# A nanobody interface on a ketosteroid isomerase-like enzyme

The surface covered by this nanobody is a helical stretch and neighbouring strands of a ketosteroid isomerase-like enzyme from Actinomycetota. All structures and binding outcomes described here are computed predictions, and none comes from an experiment.

Target sequence: MSDTALATEAAVHHAHEAYLDAINSNDVARFLATVTDDIVFLPPNSEPITGKGAVGPWVAAYFEAVQTVWSKTTVELVVADGLAYEWYRYQVVDSPRDGGEPTTDKGNGVNIYRPDADGAWSVWRDIWSAAS

Starting nanobody sequence: QVQLVESGGGLVQPGGSLRLSCAASGITVSHVPVGWYRQAPGKQRELVARSLSSDYKEYADSVKGRFTISRDNDKSTVYLQMNSLKPEDTAVYYCNIEKYDVRTRTFDDSWGQGTQVTVSS

Folding the sequences together gives this model.
Amino acid sequence: MSDTALATEAAVHHAHEAYLDAINSNDVARFLATVTDDIVFLPPNSEPITGKGAVGPWVAAYFEAVQTVWSKTTVELVVADGLAYEWYRYQVVDSPRDGGEPTTDKGNGVNIYRPDADGAWSVWRDIWSAAS
Amino acid sequence: QVQLVESGGGLVQPGGSLRLSCAASGITVSHVPVGWYRQAPGKQRELVARSLSSDYKEYADSVKGRFTISRDNDKSTVYLQMNSLKPEDTAVYYCNIEKYDVRTRTFDDSWGQGTQVTVSS
Repeated sequence: MSDTALATEAAVHHAHEAYLDAINSNDVARFLATVTDDIVFLPPNSEPITGKGAVGPWVAAYFEAVQTVWSKTTVELVVADGLAYEWYRYQVVDSPRDGGEPTTDKGNGVNIYRPDADGAWSVWRDIWSAAS
Repeated sequence: QVQLVESGGGLVQPGGSLRLSCAASGITVSHVPVGWYRQAPGKQRELVARSLSSDYKEYADSVKGRFTISRDNDKSTVYLQMNSLKPEDTAVYYCNIEKYDVRTRTFDDSWGQGTQVTVSS
């Protein structure tokens, strides 16, 4: 693996960590800083959510409804020609802020990353589904 | 069982004001997205105003500066203050509340029956 390939892979791992940390902060502004302007979310049982203008409000509503904690494990990472593909496994615990019982879910997802104009990598696509 | 009942609609002259209310039962209106939509005859239902929190509100371009969404959590009530009304605001106005279901991990919509607003020509 070339030095350039190792540096790029490290930058994508940093973007993964920043994204996960931002989600787990339950802070919308931190979250939006980790995604591209043309982000698309493909959540389970939902129509696509396109652009920061739609994803931001969706995430705000989600963080308002629950305290969420995600863990993600990278299964596969491939970097090629200005894109990075990541297959991840996840576990999520959602604790309703109205005092209901927490739920746990597990599943798989795919992140696609792109570099922005400053060379930092951000999430461009996030798709996930529950394992059961 | 969630029930939403709109009130406050009616006939008003251009330039007038109305305040719509949406009384919610079976749900608290804290921590949920709330909204107002409208449907004119022969048109699709469109977003008018939506509030995710006191700090996160959105409005249709056609109503910005004239309409204000708000909520009173203690009364379980959502409001739409409509000022400077125009004939093109004539429609049935519907209240909407979205609740996050942690089991399905989706937002479930609840809708009211609607209240008619008519701005006289």

Residues are numbered sequentially along each chain, without an antibody numbering scheme. At the start, the binder's CDR1 meets target Glu64, its CDR2 rests on target Pro57 and Ala60, and its CDR3 reaches from target Ala61 across to Asp94, Thr103 and Asp105. Each trial mutates one binder residue in the baseline, the best design so far.

## Contacts along the target helix

Trial 1 changes Tyr100 to Phe in CDR3, and predicted affinity decreases. The tyrosine lies against target Tyr62, Ala65 and Val66, whereas the variant cannot be placed reliably on the target. Only a hydroxyl is removed, which suggests that this group matters, although no hydrogen bond is identified for it.

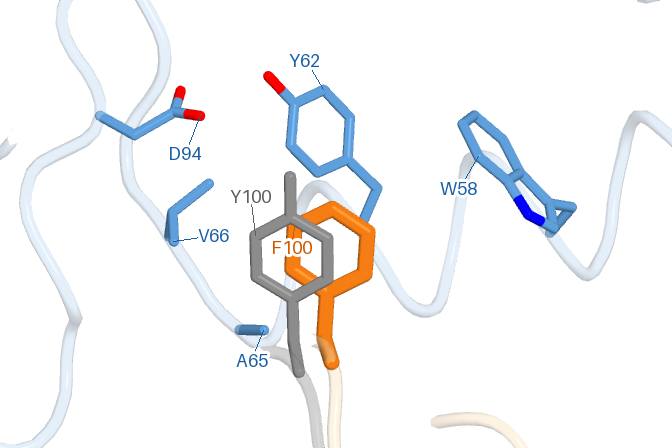
Tyr100 to Phe near target Tyr62, Ala65 and Val66, with the old side chain gray, the new one orange and target residues blue. Each close-up shows one of several predicted models, with close polar atoms joined by dashes; some don't hold up in repeat predictions, and the text doesn't count them.

Trial 2, Pro33 to Phe in CDR1, leaves predicted affinity essentially unchanged. Proline only grazes target Ala61, while the larger ring reaches Pro57 and Trp58. The binder also shifts, and its Tyr56 leaves target Ala60, so gains and losses may cancel. The baseline keeps proline.

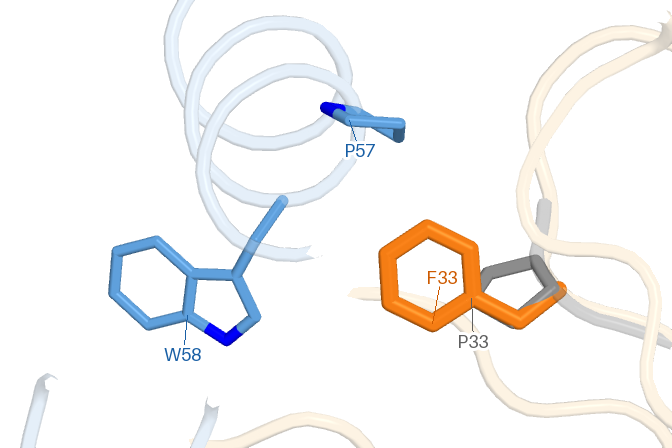
Pro33 to Phe beside target Pro57 and Trp58, with the old binder superimposed on the new pose.

## CDR3 at the acidic patch

With Arg105 to Gly in trial 3, predicted affinity is much lower. The binder's arginine forms salt bridges with target Asp94 and Asp105 and a hydrogen bond with Thr103. Glycine has no side chain to replace these and may also loosen the loop. No dependable binding pose emerges.

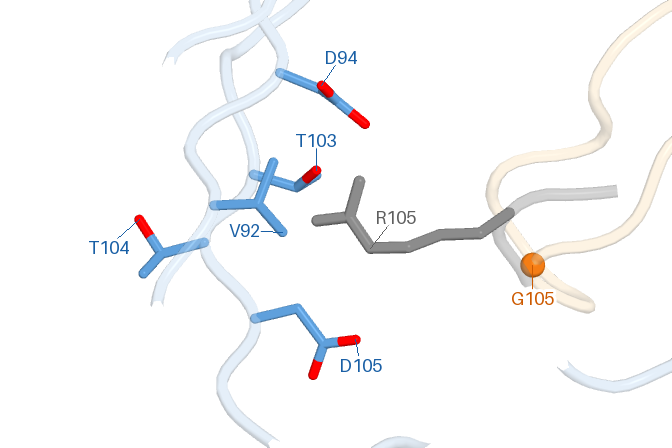
Arg105 to Gly near target Asp94, Thr103 and Asp105, with the variant overlaid on the earlier pose.

Trial 4 changes Arg105 to Asp and is computed to be strongly unfavorable. The salt bridges are no longer possible, and the variant's placement is uncertain. A carboxylate facing the target's aspartates would probably be repelled.

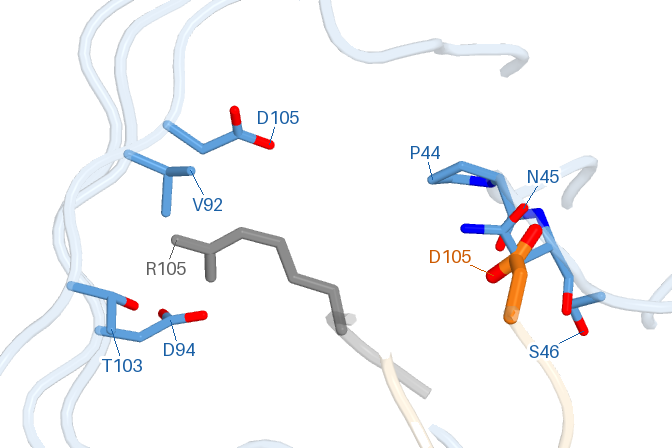
Arg105 to Asp near target Asp94, Thr103 and Asp105, with the variant overlaid on the earlier pose.

In trial 5, Arg105 to Gln, predicted affinity increases. Glutamine gives up the salt bridges but hydrogen-bonds to target Asp105 and Trp128 and rests against Pro44. The backbone of binder Thr104 also gains a hydrogen bond to target Asn45. Positive charge thus appears dispensable, provided the side chain can still donate hydrogen bonds. This variant becomes the baseline.

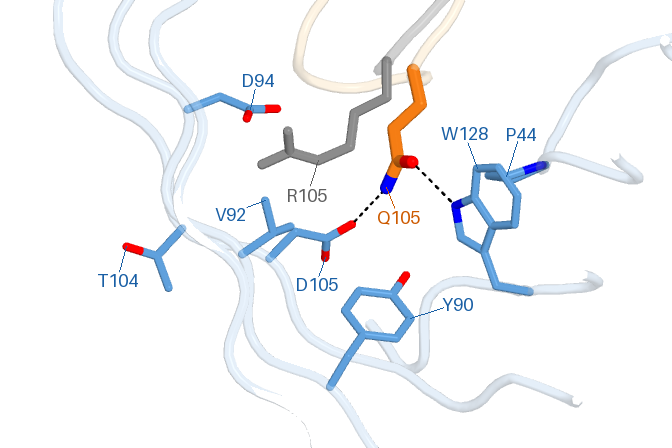
Arg105 to Gln among target Pro44, Asp105 and Trp128.

## Around target Trp58, Ala61 and Ala65

Trial 6 makes the mutation Pro33 to Val, and predicted affinity is higher. The glancing contact with target Ala61 becomes proper packing, although binder His31 stops packing against target Glu64. A compact, branched side chain seems to suit the shallow surface that alanine presents. Valine is carried forward.

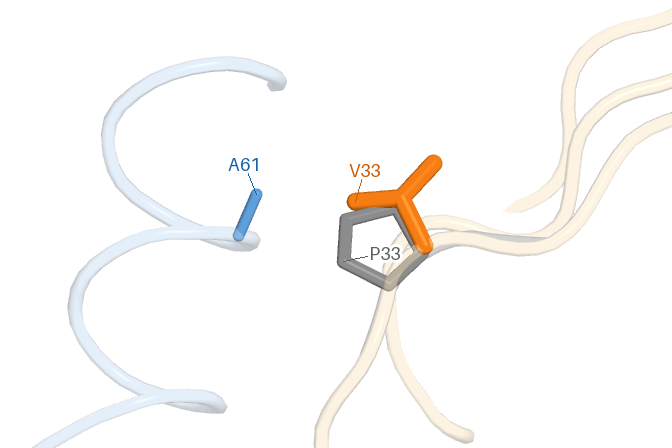
Pro33 to Val next to target Ala61.

Phe107 to His, the CDR3 mutation of trial 7, is computed to be favorable. Phenylalanine lies against target Trp58 and Ala61. Histidine keeps the Trp58 packing and adds hydrogen bonds to that residue's backbone and side chain, which a phenyl ring cannot form.

The binder shifts as well. Its Val33 gains target Ala60 as its Tyr56 loses it, its Arg50 engages target Gly53 and Pro57, and its His31 lets go of target Glu64 and Arg97. The benefit may therefore come from both the polar ring and the new pose. Histidine joins the baseline.

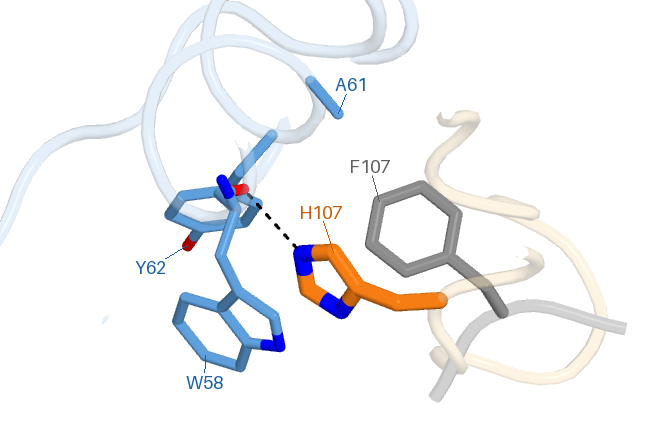
Phe107 to His beside target Trp58 and Ala61.

Trial 8 changes Val102 to Thr in CDR3, with little effect on predicted affinity. Threonine, which has nearly the same shape, preserves valine's contact with target Ala65 and also meets Pro96. Its hydroxyl finds no evident partner, and valine stays.

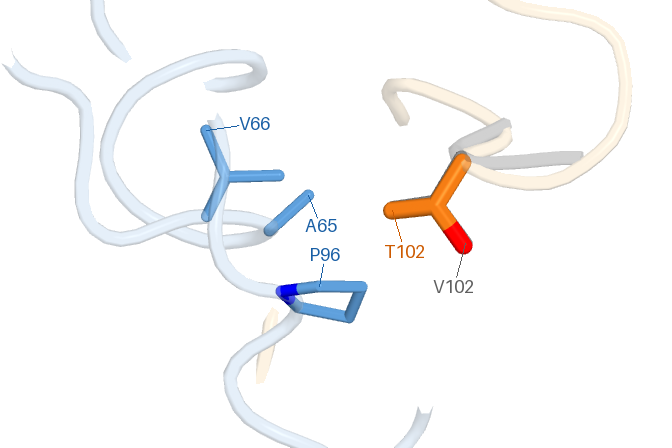
Val102 to Thr near target Ala65 and Pro96.

For Glu98 to Phe in trial 9, predicted affinity increases. This CDR3 glutamate touches only target Pro57, while phenylalanine covers Pro57, Trp58 and Ala61. An aromatic ring plausibly suits this nonpolar patch better than a carboxylate, which is costly to withdraw from water. The baseline now includes Phe98.

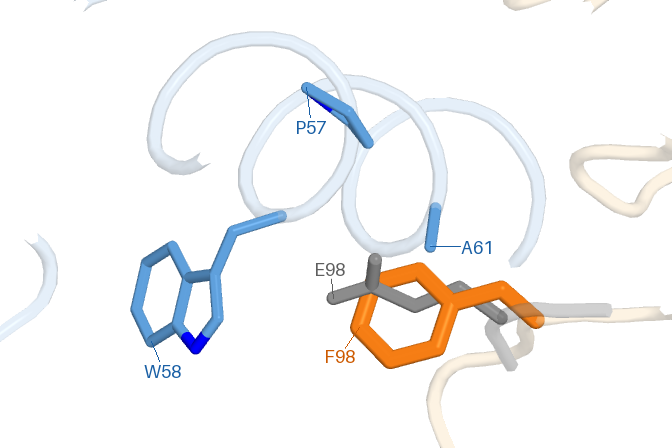
Glu98 to Phe against target Pro57, Trp58 and Ala61.

Trial 10, Val33 to Met, is computed to be highly unfavorable. Methionine trades valine's contacts with target Ala60 and Ala61 for one with Pro57. In CDR2, Leu52 loses target Val28 and Pro57, and Tyr56 loses target Ala29. Binder His31 and Leu52 gain contact with target Glu64, and Tyr100 with Val66, apparently without compensating.

Size alone is an unlikely explanation, since phenylalanine matched proline here in an earlier baseline. Of the residues tried, valine alone settles onto the alanines, and it is retained.

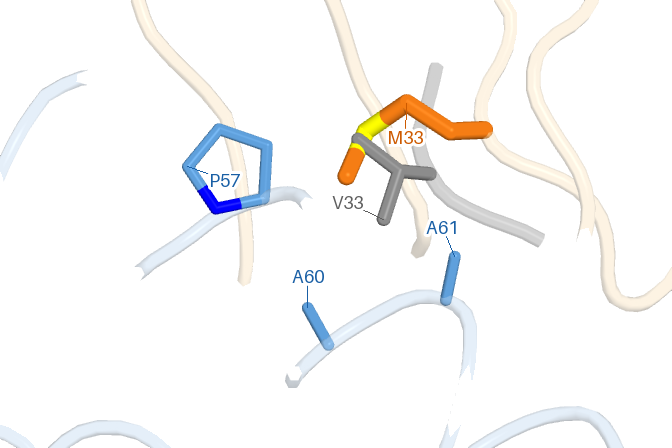
Val33 to Met near target Pro57, Ala60 and Ala61.

Trial 11 changes Tyr100 to Met, and predicted affinity decreases sharply. Both side chains lie against target Ala61, Tyr62 and Ala65, and binder His31 even regains its hydrogen bond to target Glu64, so the contacts do not explain the loss. Together with the phenylalanine result, this suggests that nonpolar bulk cannot replace tyrosine's hydroxyl-bearing ring. Tyrosine remains.

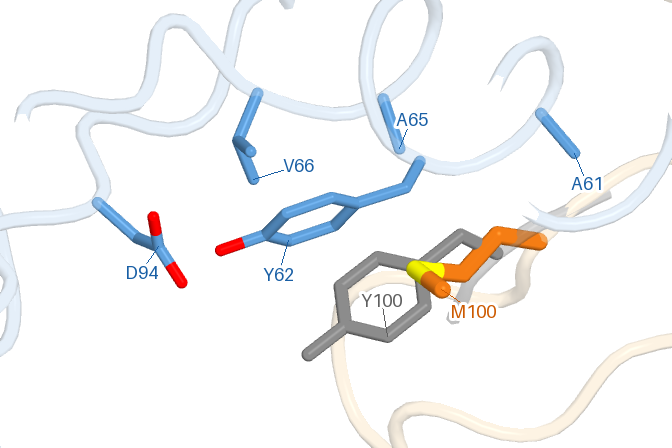
Tyr100 to Met beside target Ala61, Tyr62 and Ala65.

## The rim of the interface

Thr28 to Asp, in trial 12, is computed to be about neutral. Neither residue at this CDR1 position keeps a stable contact with the target, so the added charge probably faces solvent. The mutation is not adopted.

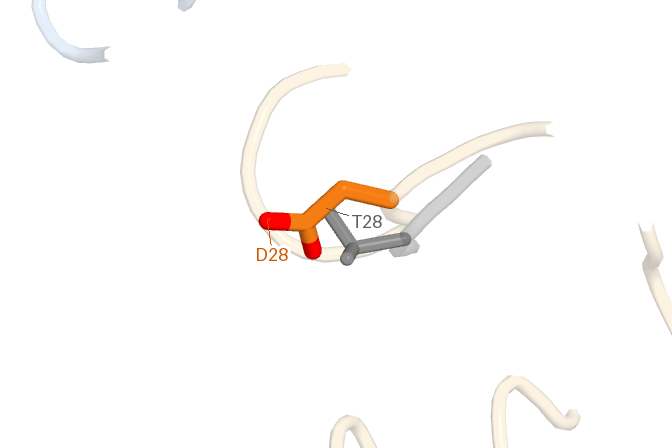
Thr28 to Asp, with no target residue near enough to be drawn.

Trial 13 makes the reversion Gln105 to Arg, and predicted affinity hardly moves. In the current baseline, glutamine merely brushes target Thr103, while arginine forms a salt bridge with target Asp105. Glutamine's earlier advantage thus seems to depend on context, perhaps because its hydrogen bonds have not persisted. The baseline keeps glutamine.

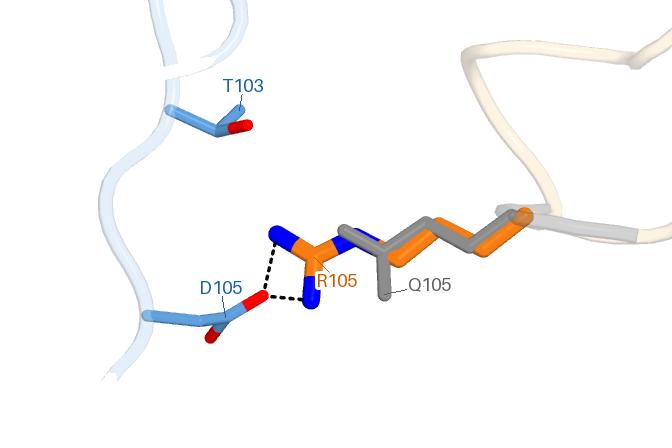
Gln105 to Arg near target Thr103 and Asp105.

With Arg50 to Leu in trial 14, predicted affinity is lower. This CDR2 arginine hydrogen-bonds to the backbone of target Gly53 and lies along Pro57. The shorter leucine has no side-chain donor and scarcely reaches Pro57, which likely accounts for the decrease. Arginine is kept.

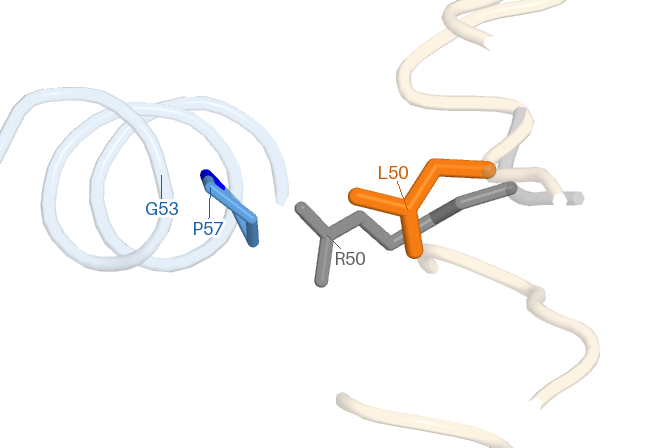
Arg50 to Leu near target Gly53 and Pro57.

Trial 15 changes Ser30 to Arg in CDR1, and predicted affinity stays much the same. Both residues make only marginal contact with target Glu64, and no salt bridge forms despite the opposite charges. Serine stays in place.

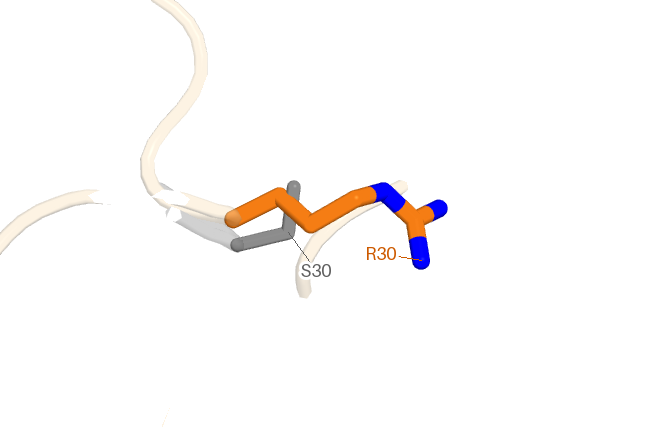
Ser30 to Arg, with no target residue within the drawing range.

Trial 16 applies Val102 to Thr to the baseline containing Phe98, and the mutation is computed to be roughly neutral. Both side chains rest on target Ala65 and Pro96, suggesting that their shared shape matters more than their polarity. Valine is retained.

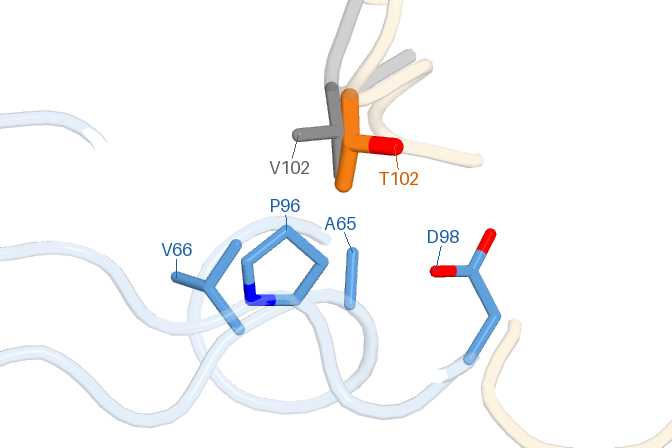
Val102 to Thr near target Ala65, Val66 and Pro96.

## The interface as a whole

The best design is the one from trial 9, which combines Pro33 to Val, Glu98 to Phe, Arg105 to Gln and Phe107 to His. Its predicted affinity is much higher than that of the starting nanobody, and its interface is modelled with confidence.

Final nanobody sequence: QVQLVESGGGLVQPGGSLRLSCAASGITVSHVVVGWYRQAPGKQRELVARSLSSDYKEYADSVKGRFTISRDNDKSTVYLQMNSLKPEDTAVYYCNIFKYDVRTQTHDDSWGQGTQVTVSS

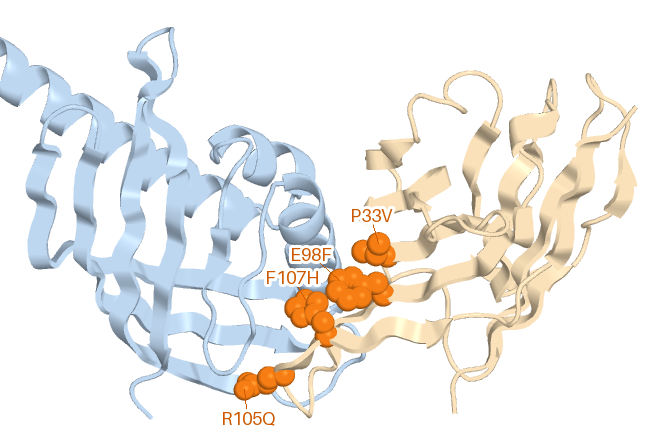
The final complex, with the target pale blue, the binder pale orange and side chains that differ from the start as orange spheres.

The predictions favor a binder that covers the largely nonpolar helical face from target Pro57 to Ala65. They favor a compact valine at binder position 33 over target Ala60 and Ala61, an aromatic ring at 98 over Pro57, Trp58 and Ala61, and tyrosine at 100 against Tyr62. Polar groups help where they find a partner, as binder His107 does with target Trp58 and binder Arg50 with the backbone of Gly53. Binder Leu52 and Tyr56, neither of them varied, extend the packing to target Val28, Ala29 and Leu32.

Binder position 105 is best served by a hydrogen-bond donor such as glutamine or arginine, position 102 accepts valine or threonine, and positions 28 and 30 tolerate the charges tried. The predictions argue against glycine or aspartate at 105, methionine at 33, leucine at 50, and phenylalanine or methionine at 100.